# Reshaping a nanobody against a Spiroplasma KH domain

The binder, a nanobody, covers a patch of helices, strands and loops on a KH domain-containing protein from an unclassified Spiroplasma. The surface mixes hydrophobic side chains with acidic and basic ones.

Target sequence: MMNYINTVKILISPIVKDINNIQIRMLNENDNELEILIMTSDSDLARLIGKKGLIIDSICRLVNVKASREQKRIKVSLEAFNE

Starting nanobody: QVQLVESGGGLVQAGGSLRLSCAASERARRLAIFGWFRQAPGKEREFVAAILWYSDRTDYADSVKGRFTISRDNNKNTISLQMNSLKPEDTAVYYCAAGRYSPDMKPPENYRHWGQGTQVTVSS

In silico complex, binder last:
């Protein structure tokens, strides 16, 4: 079984400044849906979102390509954990 | 804590304009989507406009497109709603809201933080 948290971590690693300061949590799971929260610094939040949200949209799309093989859908949420 | 405070409401004649402002606390910078909703007495909260703070992406309810403009000011931590060509049906309490990133900014369920609201009344 794929580790979706590890998949997200791999996808965001080249984008963020310091992957070791990122927290990735599974918030919610039902039969076919998982919610994954990415918690970052303010600057990494902006990097992950990208212009017009295009970076985060691409990340979500790629994670869901893998999830569809297991008949799951992934919701990705973002927030900063700092002031 | 996240705090949102609306201002700029008031009474205006149909066809007039108002500019609403939402002052966001520093902790609100951890959130990504910011929106304006409105609620008339006896009705459900209705999506008006939203902005993805870290980009230029905005969204509007069909009923306000071309008349309302949402904008942000990073330096002042404010979100504004310029409302032009106001109609009596725009009369409502307007709420500023903030939430985590979501690809769909319209559902009120995606916003965990809400202001107290500011009254807008448009007379005919």
């Amino acid at each position: 079984m794929m580790n979706y948290i590890n998949t997200v971590k791999i996808l965001i690693s080249p984008i963020v400044k310091d992957i070791n300061n990122i927290q990735i949590r599974m918030l919610n799971e039902n039969d076919n849906e998982l919610e994954i929260l990415i918690m970052t610094s303010d600057s990494d939040l902006a990097r992950l979102i990208g212009k017009k949200g295009l970076i985060i949209d691409s990340i979500c799309r790629l994670v869901n390509v893998k999830a569809s093989r297991e008949q799951k859908r992934i919701k990705v949420s973002l927030e900063a954990f700092n002031e | 804590q996240v705090q949102l405070v609306e201002s700029g409401g008031g009474l205006v004649q149909a066809g007039g304009s108002l500019r609403l402002s939402c002052a966001a606390s520093e902790r609100a910078r951890r959130l990504a989507i910011f929106g304006w909703f409105r609620q008339a007495p006896g009705k459900e909260r209705e999506f008006v406009a939203a902005i993805l703070w870290y980009s230029d992406r905005t969204d509007y309810a069909d009923s306000v497109k071309g008349r309302f403009t949402i904008s942000r000011d990073n330096n002042k931590n404010t979100i504004s709603l310029q409302m032009n060509s106001l109609k009596p049906e725009d009369t409502a309490v307007y709420y500023c809201a903030a939430g985590r990133y979501s690809p769909d900014m319209k559902p009120p369920e995606n916003y965990r933080h809400w202001g107290q609201g500011t009254q807008v009344t448009v007379s005919s």

Every structure and outcome here is computed; none comes from a measurement. Numbering runs sequentially along each chain, without an antibody scheme. Each variant is built on and compared with the parent, the best design so far.

## 1. R30Y + Y54I + R100L

The binder's Arg30 (CDR1) and Arg100 (CDR3) form salt bridges with target Glu79, while its Tyr54 (CDR2) rests on target Leu45, Ala46 and Ile49. Would I regret ordering this variant?

Result: Probably; predicted binding gets worse. No reliable pose emerges, and the blame cannot be divided among the mutations.

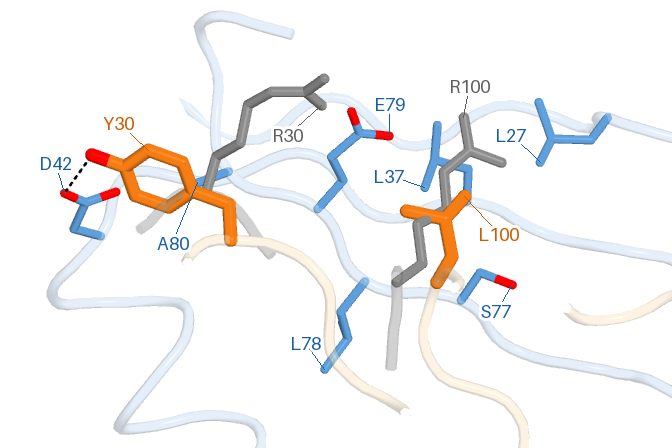
R30Y and R100L near target Glu79 and Leu37, with old side chains gray, new ones orange and target residues blue. Each close-up shows one of several predicted models, with close polar atoms joined by dashes; a bond that most other predictions lack is treated as absent in the text.

## 2. R30L + Y101I

Binder Arg30 pairs with target Glu79. Binder Tyr101 (CDR3) lies against target Ile56 and Leu78 and hydrogen-bonds to target Asp57. Does replacing both weaken the interaction?

Result: Yes, the modelled interaction weakens. The pose is uncertain, and losing either the charge or the ring could be responsible.

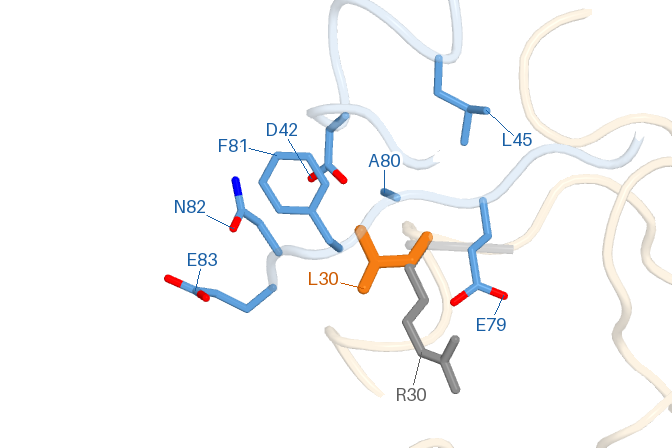
R30L near target Glu79 and Ala80, with the variant overlaid on the parent's pose.

## 3. R100E

Binder Arg100 lies across target Leu37 and Ser77 and pairs with Glu79. How is binding affected by reversing its charge?

Result: Negatively, in the prediction, with no dependable pose. A glutamate probably repels the target carboxylate that arginine attracts.

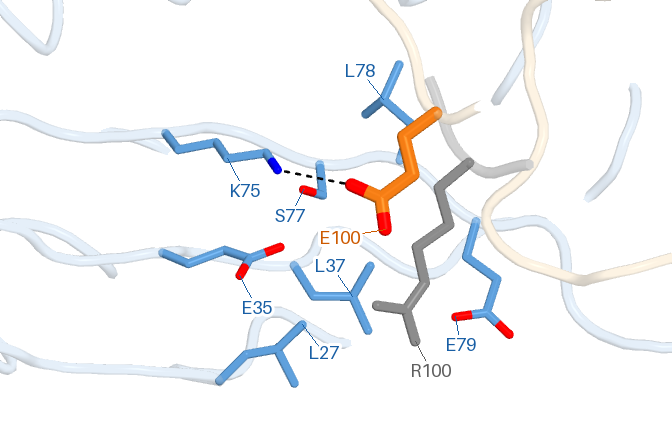
R100E with target Leu37, Ser77 and Glu79.

## 4. Y101H

Binder Tyr101 touches target Ile56, Asp57 and Leu78. Does the histidine variant bind less or more avidly than the parent?

Result: Less avidly, as computed. Its placement is unresolved, but a smaller, more polar ring plausibly suits these hydrophobic neighbours poorly.

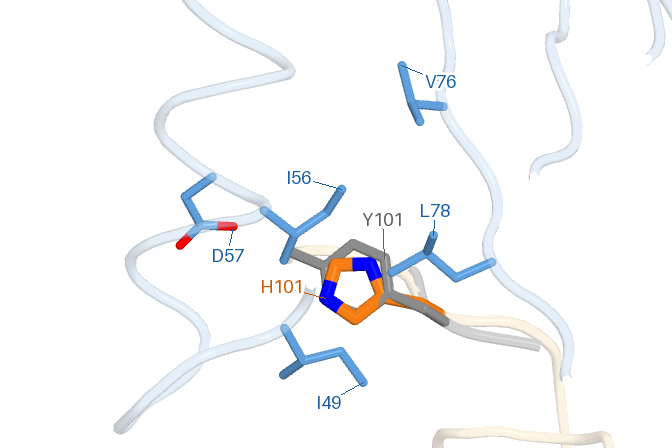
Y101H with target Ile56, Asp57 and Leu78.

## 5. L52N

Binder Leu52 (CDR2) leans on target Ile49. Is L52N positive, negative or null for affinity?

Result: Null, most likely; predicted affinity is about the same. Asparagine only grazes that isoleucine, and binder Arg57 stops packing against target Lys52. The leucine seems dispensable, and the parent stays.

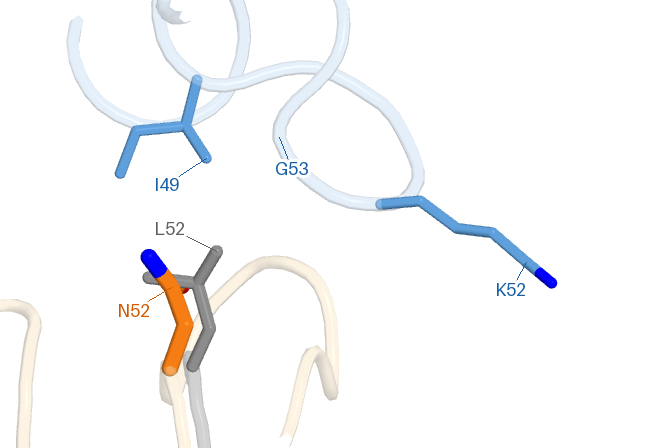
L52N beside target Ile49 and Lys52.

## 6. R30N + R100I + N110S

Binder Arg30 and Arg100 both pair with target Glu79, and binder Asn110 (CDR3) brushes target Lys75. What is the impact on the bound state?

Result: The modelled bound state is destabilised, with no trustworthy pose. Removing both positive charges may matter, though no mutation is isolated.

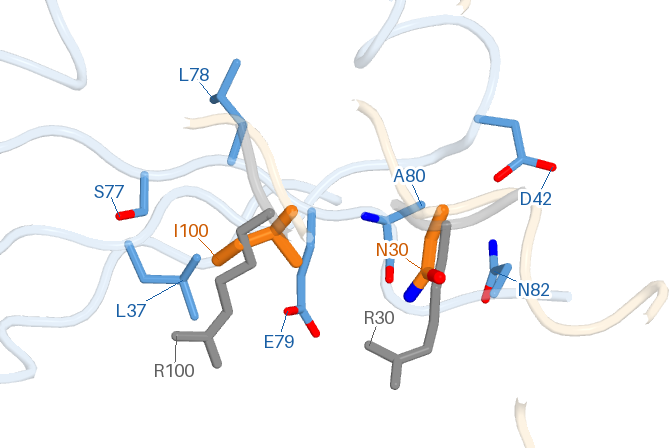
R30N and R100I near target Glu79, superimposed on the parent's pose.

## 7. F34V + L52T

Binder Phe34 (CDR1) makes no lasting target contact, while binder Leu52 touches target Ile49. Would I regret ordering this pair?

Result: No, predicted binding improves, and this becomes the parent. Neither new residue holds the target steadily. However, binder Arg30 gains a salt bridge and Tyr54 a hydrogen bond, both with target Asp42, while binder Tyr101 loses its bond to target Asp57. The smaller side chains may let the loops settle differently.

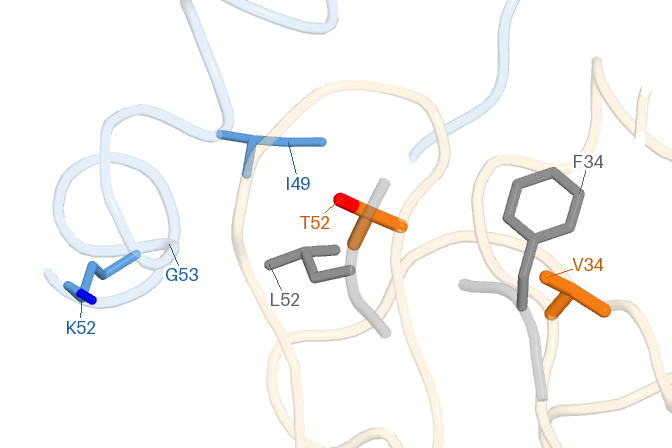
L52T and F34V, with target Ile49, Lys52 and Gly53.

## 8. R30S + A32H

Binder Arg30 now pairs with target Asp42, packs against Ala80 and bonds to the backbones of Ala80 and Phe81. Binder Ala32 (CDR1) skims target Leu45 and Leu78. Do these mutations weaken the interaction?

Result: Yes, the predicted interaction weakens, and the pose is unclear. Lost charge or crowding by histidine could each contribute.

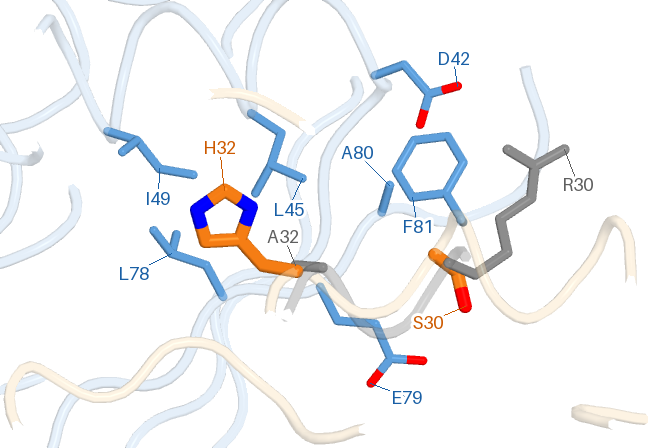
R30S and A32H near target Asp42, Leu45 and Leu78.

## 9. R30S

Binder Arg30 reaches target Asp42, Ala80 and Phe81. How is binding affected by serine alone?

Result: Negatively, according to the model. Only the backbone hydrogen bond with target Ala80 survives, suggesting that a short, neutral side chain cannot replace the salt bridge and packing.

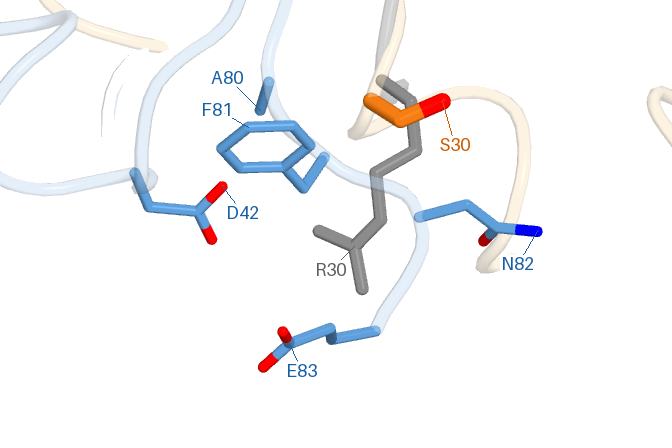
R30S with target Asp42, Ala80 and Phe81.

## 10. R30S + A32H + W53V

In the binder, Arg30 pairs with target Asp42, Ala32 lightly meets target Leu45 and Leu78, and Trp53 (CDR2) has no steady target partner. Does this variant bind less or more avidly?

Result: Far less avidly, by prediction, and without a credible pose. The drop exceeds that of R30S + A32H, hinting that the tryptophan supports the binder's loops.

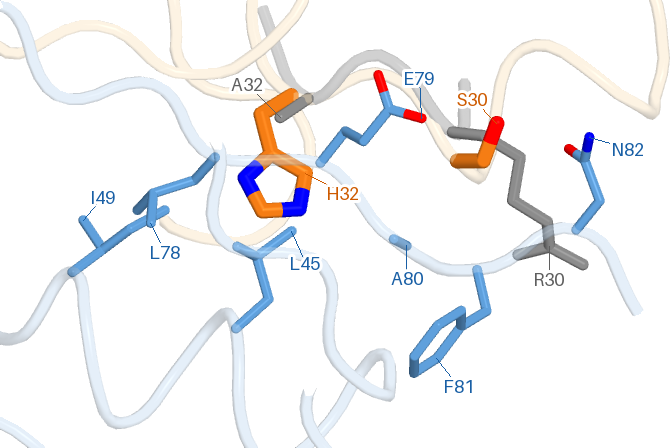
R30S and A32H near target Leu45 and Ala80, laid over the parent's pose.

## 11. R30K

Binder Arg30 contacts target Asp42, Ala80 and the Phe81 backbone. Is lysine positive, negative or null for affinity?

Result: Strongly positive, in the computation, giving a new parent. Lysine keeps the salt bridge and the Ala80 contacts but drops the bond to Phe81. A long, positive side chain appears to suit the site, though the contacts do not explain the gain.

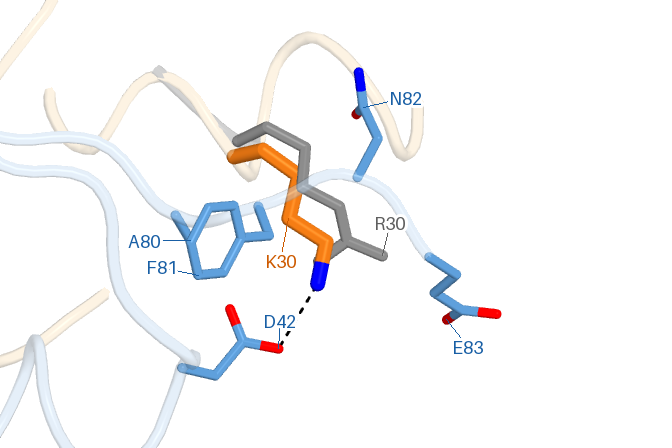
R30K with target Asp42, Ala80 and Phe81.

## 12. K30R + I33L + S102T

Binder Lys30 engages target Asp42 and Ala80. Binder Ile33 (CDR1) has no stable target contact, and Ser102 (CDR3) just reaches target Lys75 and Val76. What happens to the bound state?

Result: It is greatly stabilised in the model, and all three mutations carry forward. Arg30 keeps lysine's contacts, and Leu33 still has no steady partner. Thr102 hydrogen-bonds to the target's Val76 backbone, while binder Ser55 gains contacts with target Ile49 and Gly50. Firmer attachment to the strand may help, but the credit cannot be separated.

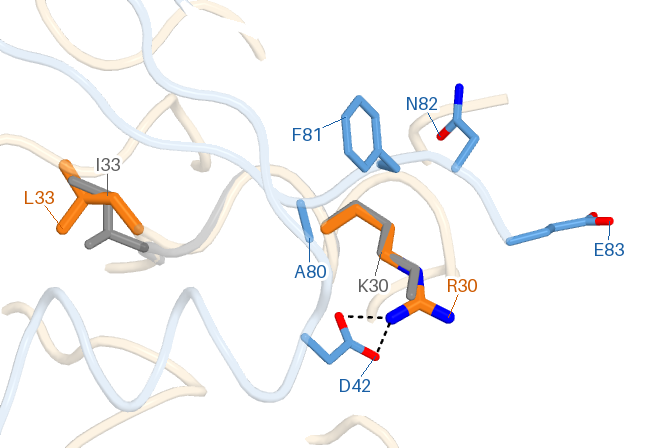
K30R and I33L, with target Asp42 and Ala80.

## 13. R57Q

Binder Arg57 (CDR2) lies against target Lys52 and forms a salt bridge with target Asp57. Would I regret ordering glutamine here?

Result: Probably; predicted binding gets much worse. Glutamine keeps the packing but loses the salt bridge, the likely cause. Binder Thr102 also loses its bond to target Val76, and new packing by binder Pro103 does not compensate.

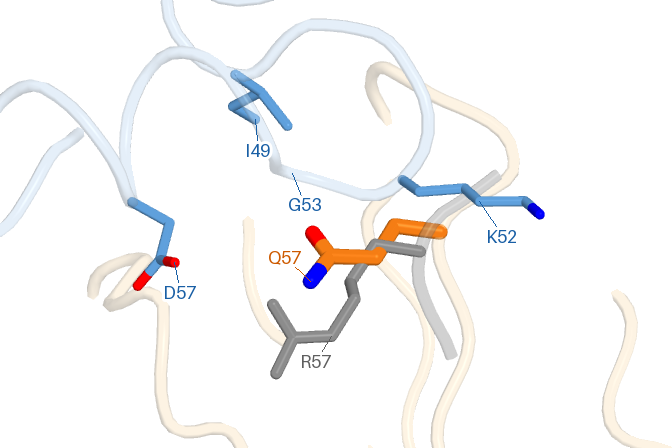
R57Q with target Lys52 and Asp57.

## 14. Y54L

Binder Tyr54 hydrogen-bonds to target Asp42 and covers target Leu45 and Ala46. Does leucine weaken the interaction?

Result: Yes, the computed interaction weakens sharply, and no pose is convincing. Leucine lacks both the hydroxyl and the broad ring, and either may be needed.

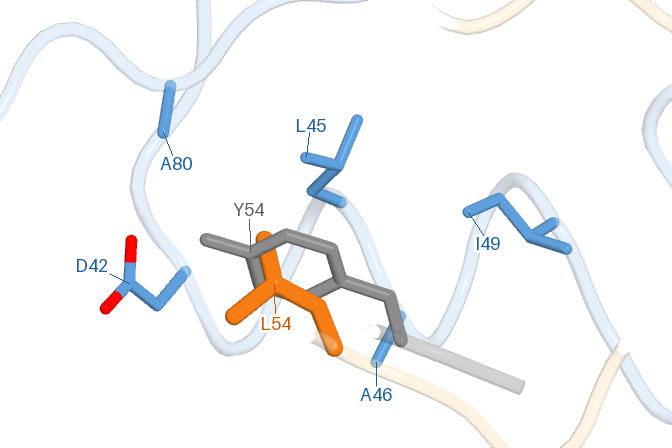
Y54L with target Asp42, Leu45 and Ala46.

## 15. Y101F

Binder Tyr101 nestles among target Ile49, Ile56 and Leu78, sharing a backbone hydrogen bond with the leucine. How is binding affected by removing its hydroxyl?

Result: Positively, as predicted, so this becomes the parent. Phenylalanine keeps those contacts. Binder Thr52 now meets target Ile49, and binder Arg57 bonds to the backbones of target Lys52 and Gly53, although binder Ser55 loses its bond to target Gly50. The hydroxyl, no longer bonded to target Asp57, was probably a burden in these hydrophobic surroundings.

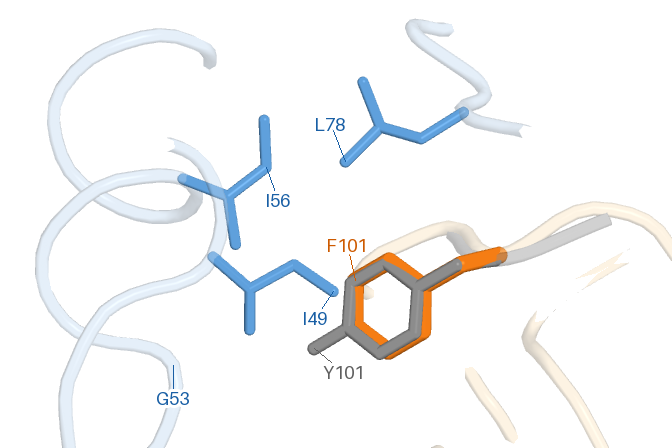
Y101F among target Ile49, Ile56 and Leu78.

## 16. R30S + F101Y + K106S

Binder Arg30 pairs with target Asp42, binder Phe101 sits among target Ile49, Ile56 and Leu78, and binder Lys106 (CDR3) has no persistent target contact. Does this variant bind less or more avidly?

Result: Less avidly, in the model. The Asp42 salt bridge disappears, as do the Thr52 packing and Arg57 backbone bonds that the binder gained with phenylalanine. This fits the single mutations at positions 30 and 101, leaving the effect of K106S unknown.

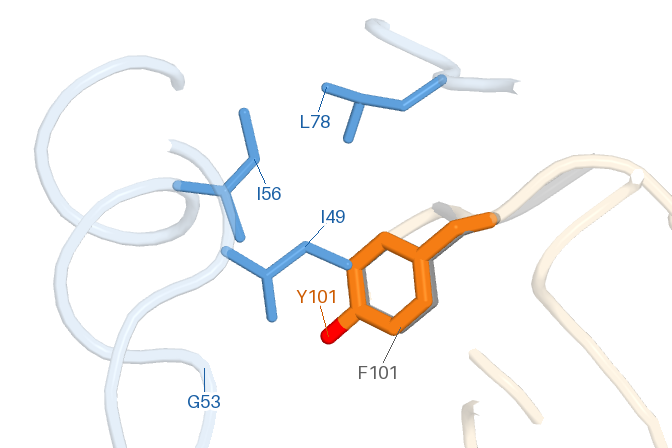
F101Y among target Ile49, Ile56 and Leu78.

## 17. R57V

Binder Arg57 pairs with target Asp57 and bonds to the backbones of target Lys52 and Gly53. Is valine positive, negative or null for affinity?

Result: Strongly negative, by prediction. Valine retains only packing on target Lys52, and binder Tyr54 loses its bond to target Asp42. A new salt bridge from binder Arg100 to target Glu35 is not enough. As with glutamine, the missing charge probably matters.

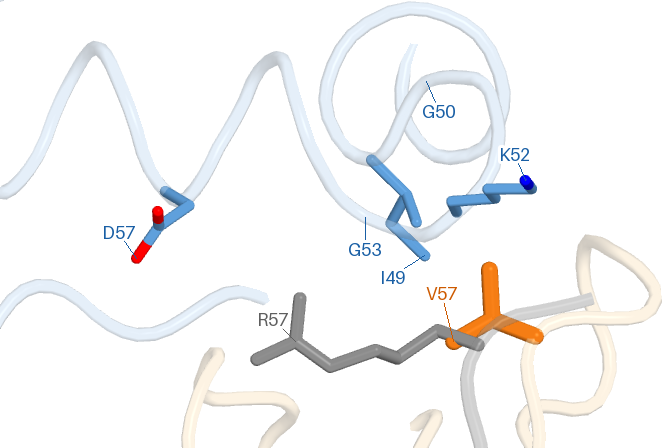
R57V with target Lys52, Gly53 and Asp57.

## 18. N110W

Binder Asn110 hydrogen-bonds to target Lys75. How does tryptophan alter the bound state?

Result: The predicted bound state is severely destabilised. Tryptophan packs against the lysine without the hydrogen bond, and binder Thr52 leaves target Ile49, though binder Arg100 gains a salt bridge with target Glu35. A bulky ring seems a poor substitute for a small polar partner.

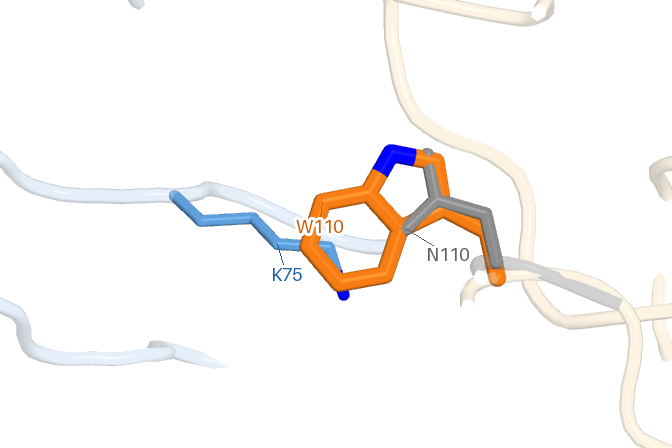
N110W beside target Lys75.

## What does this target want from a binder?

The best design is variant 15, carrying I33L + F34V + L52T + Y101F + S102T. It is predicted to bind far better than the start, with a confidently modelled interface.

Final sequence: QVQLVESGGGLVQAGGSLRLSCAASERARRLALVGWFRQAPGKEREFVAAITWYSDRTDYADSVKGRFTISRDNNKNTISLQMNSLKPEDTAVYYCAAGRFTPDMKPPENYRHWGQGTQVTVSS

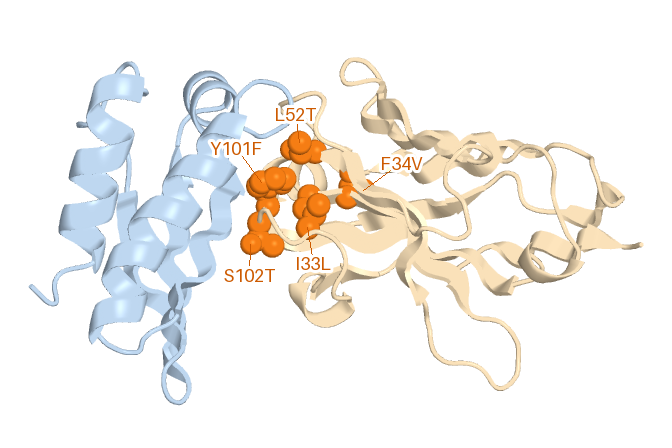
The final complex, with the target pale blue, the binder pale orange and side chains that differ from the start as orange spheres.

The predictions favor positive binder side chains facing the target's acids: arginine or lysine at 30 for Asp42, Arg57 for Asp57, and Arg100 for Glu79. They also favor two binder rings, Tyr54 at target Asp42, Leu45 and Ala46, and Phe101 among target Ile49, Ile56 and Leu78.

Backbone hydrogen bonds tie binder positions 30, 101 and 102 to target Ala80, Leu78 and Val76, and the small, polar binder Asn110 meets target Lys75. The binder's Leu33, Val34, Thr52 and Thr102 arrive only in combinations, so their individual worth is unknown.

The predictions argue against neutralising binder positions 30 or 57, an acid at 100, leucine at 54, histidine at 101 and tryptophan at 110.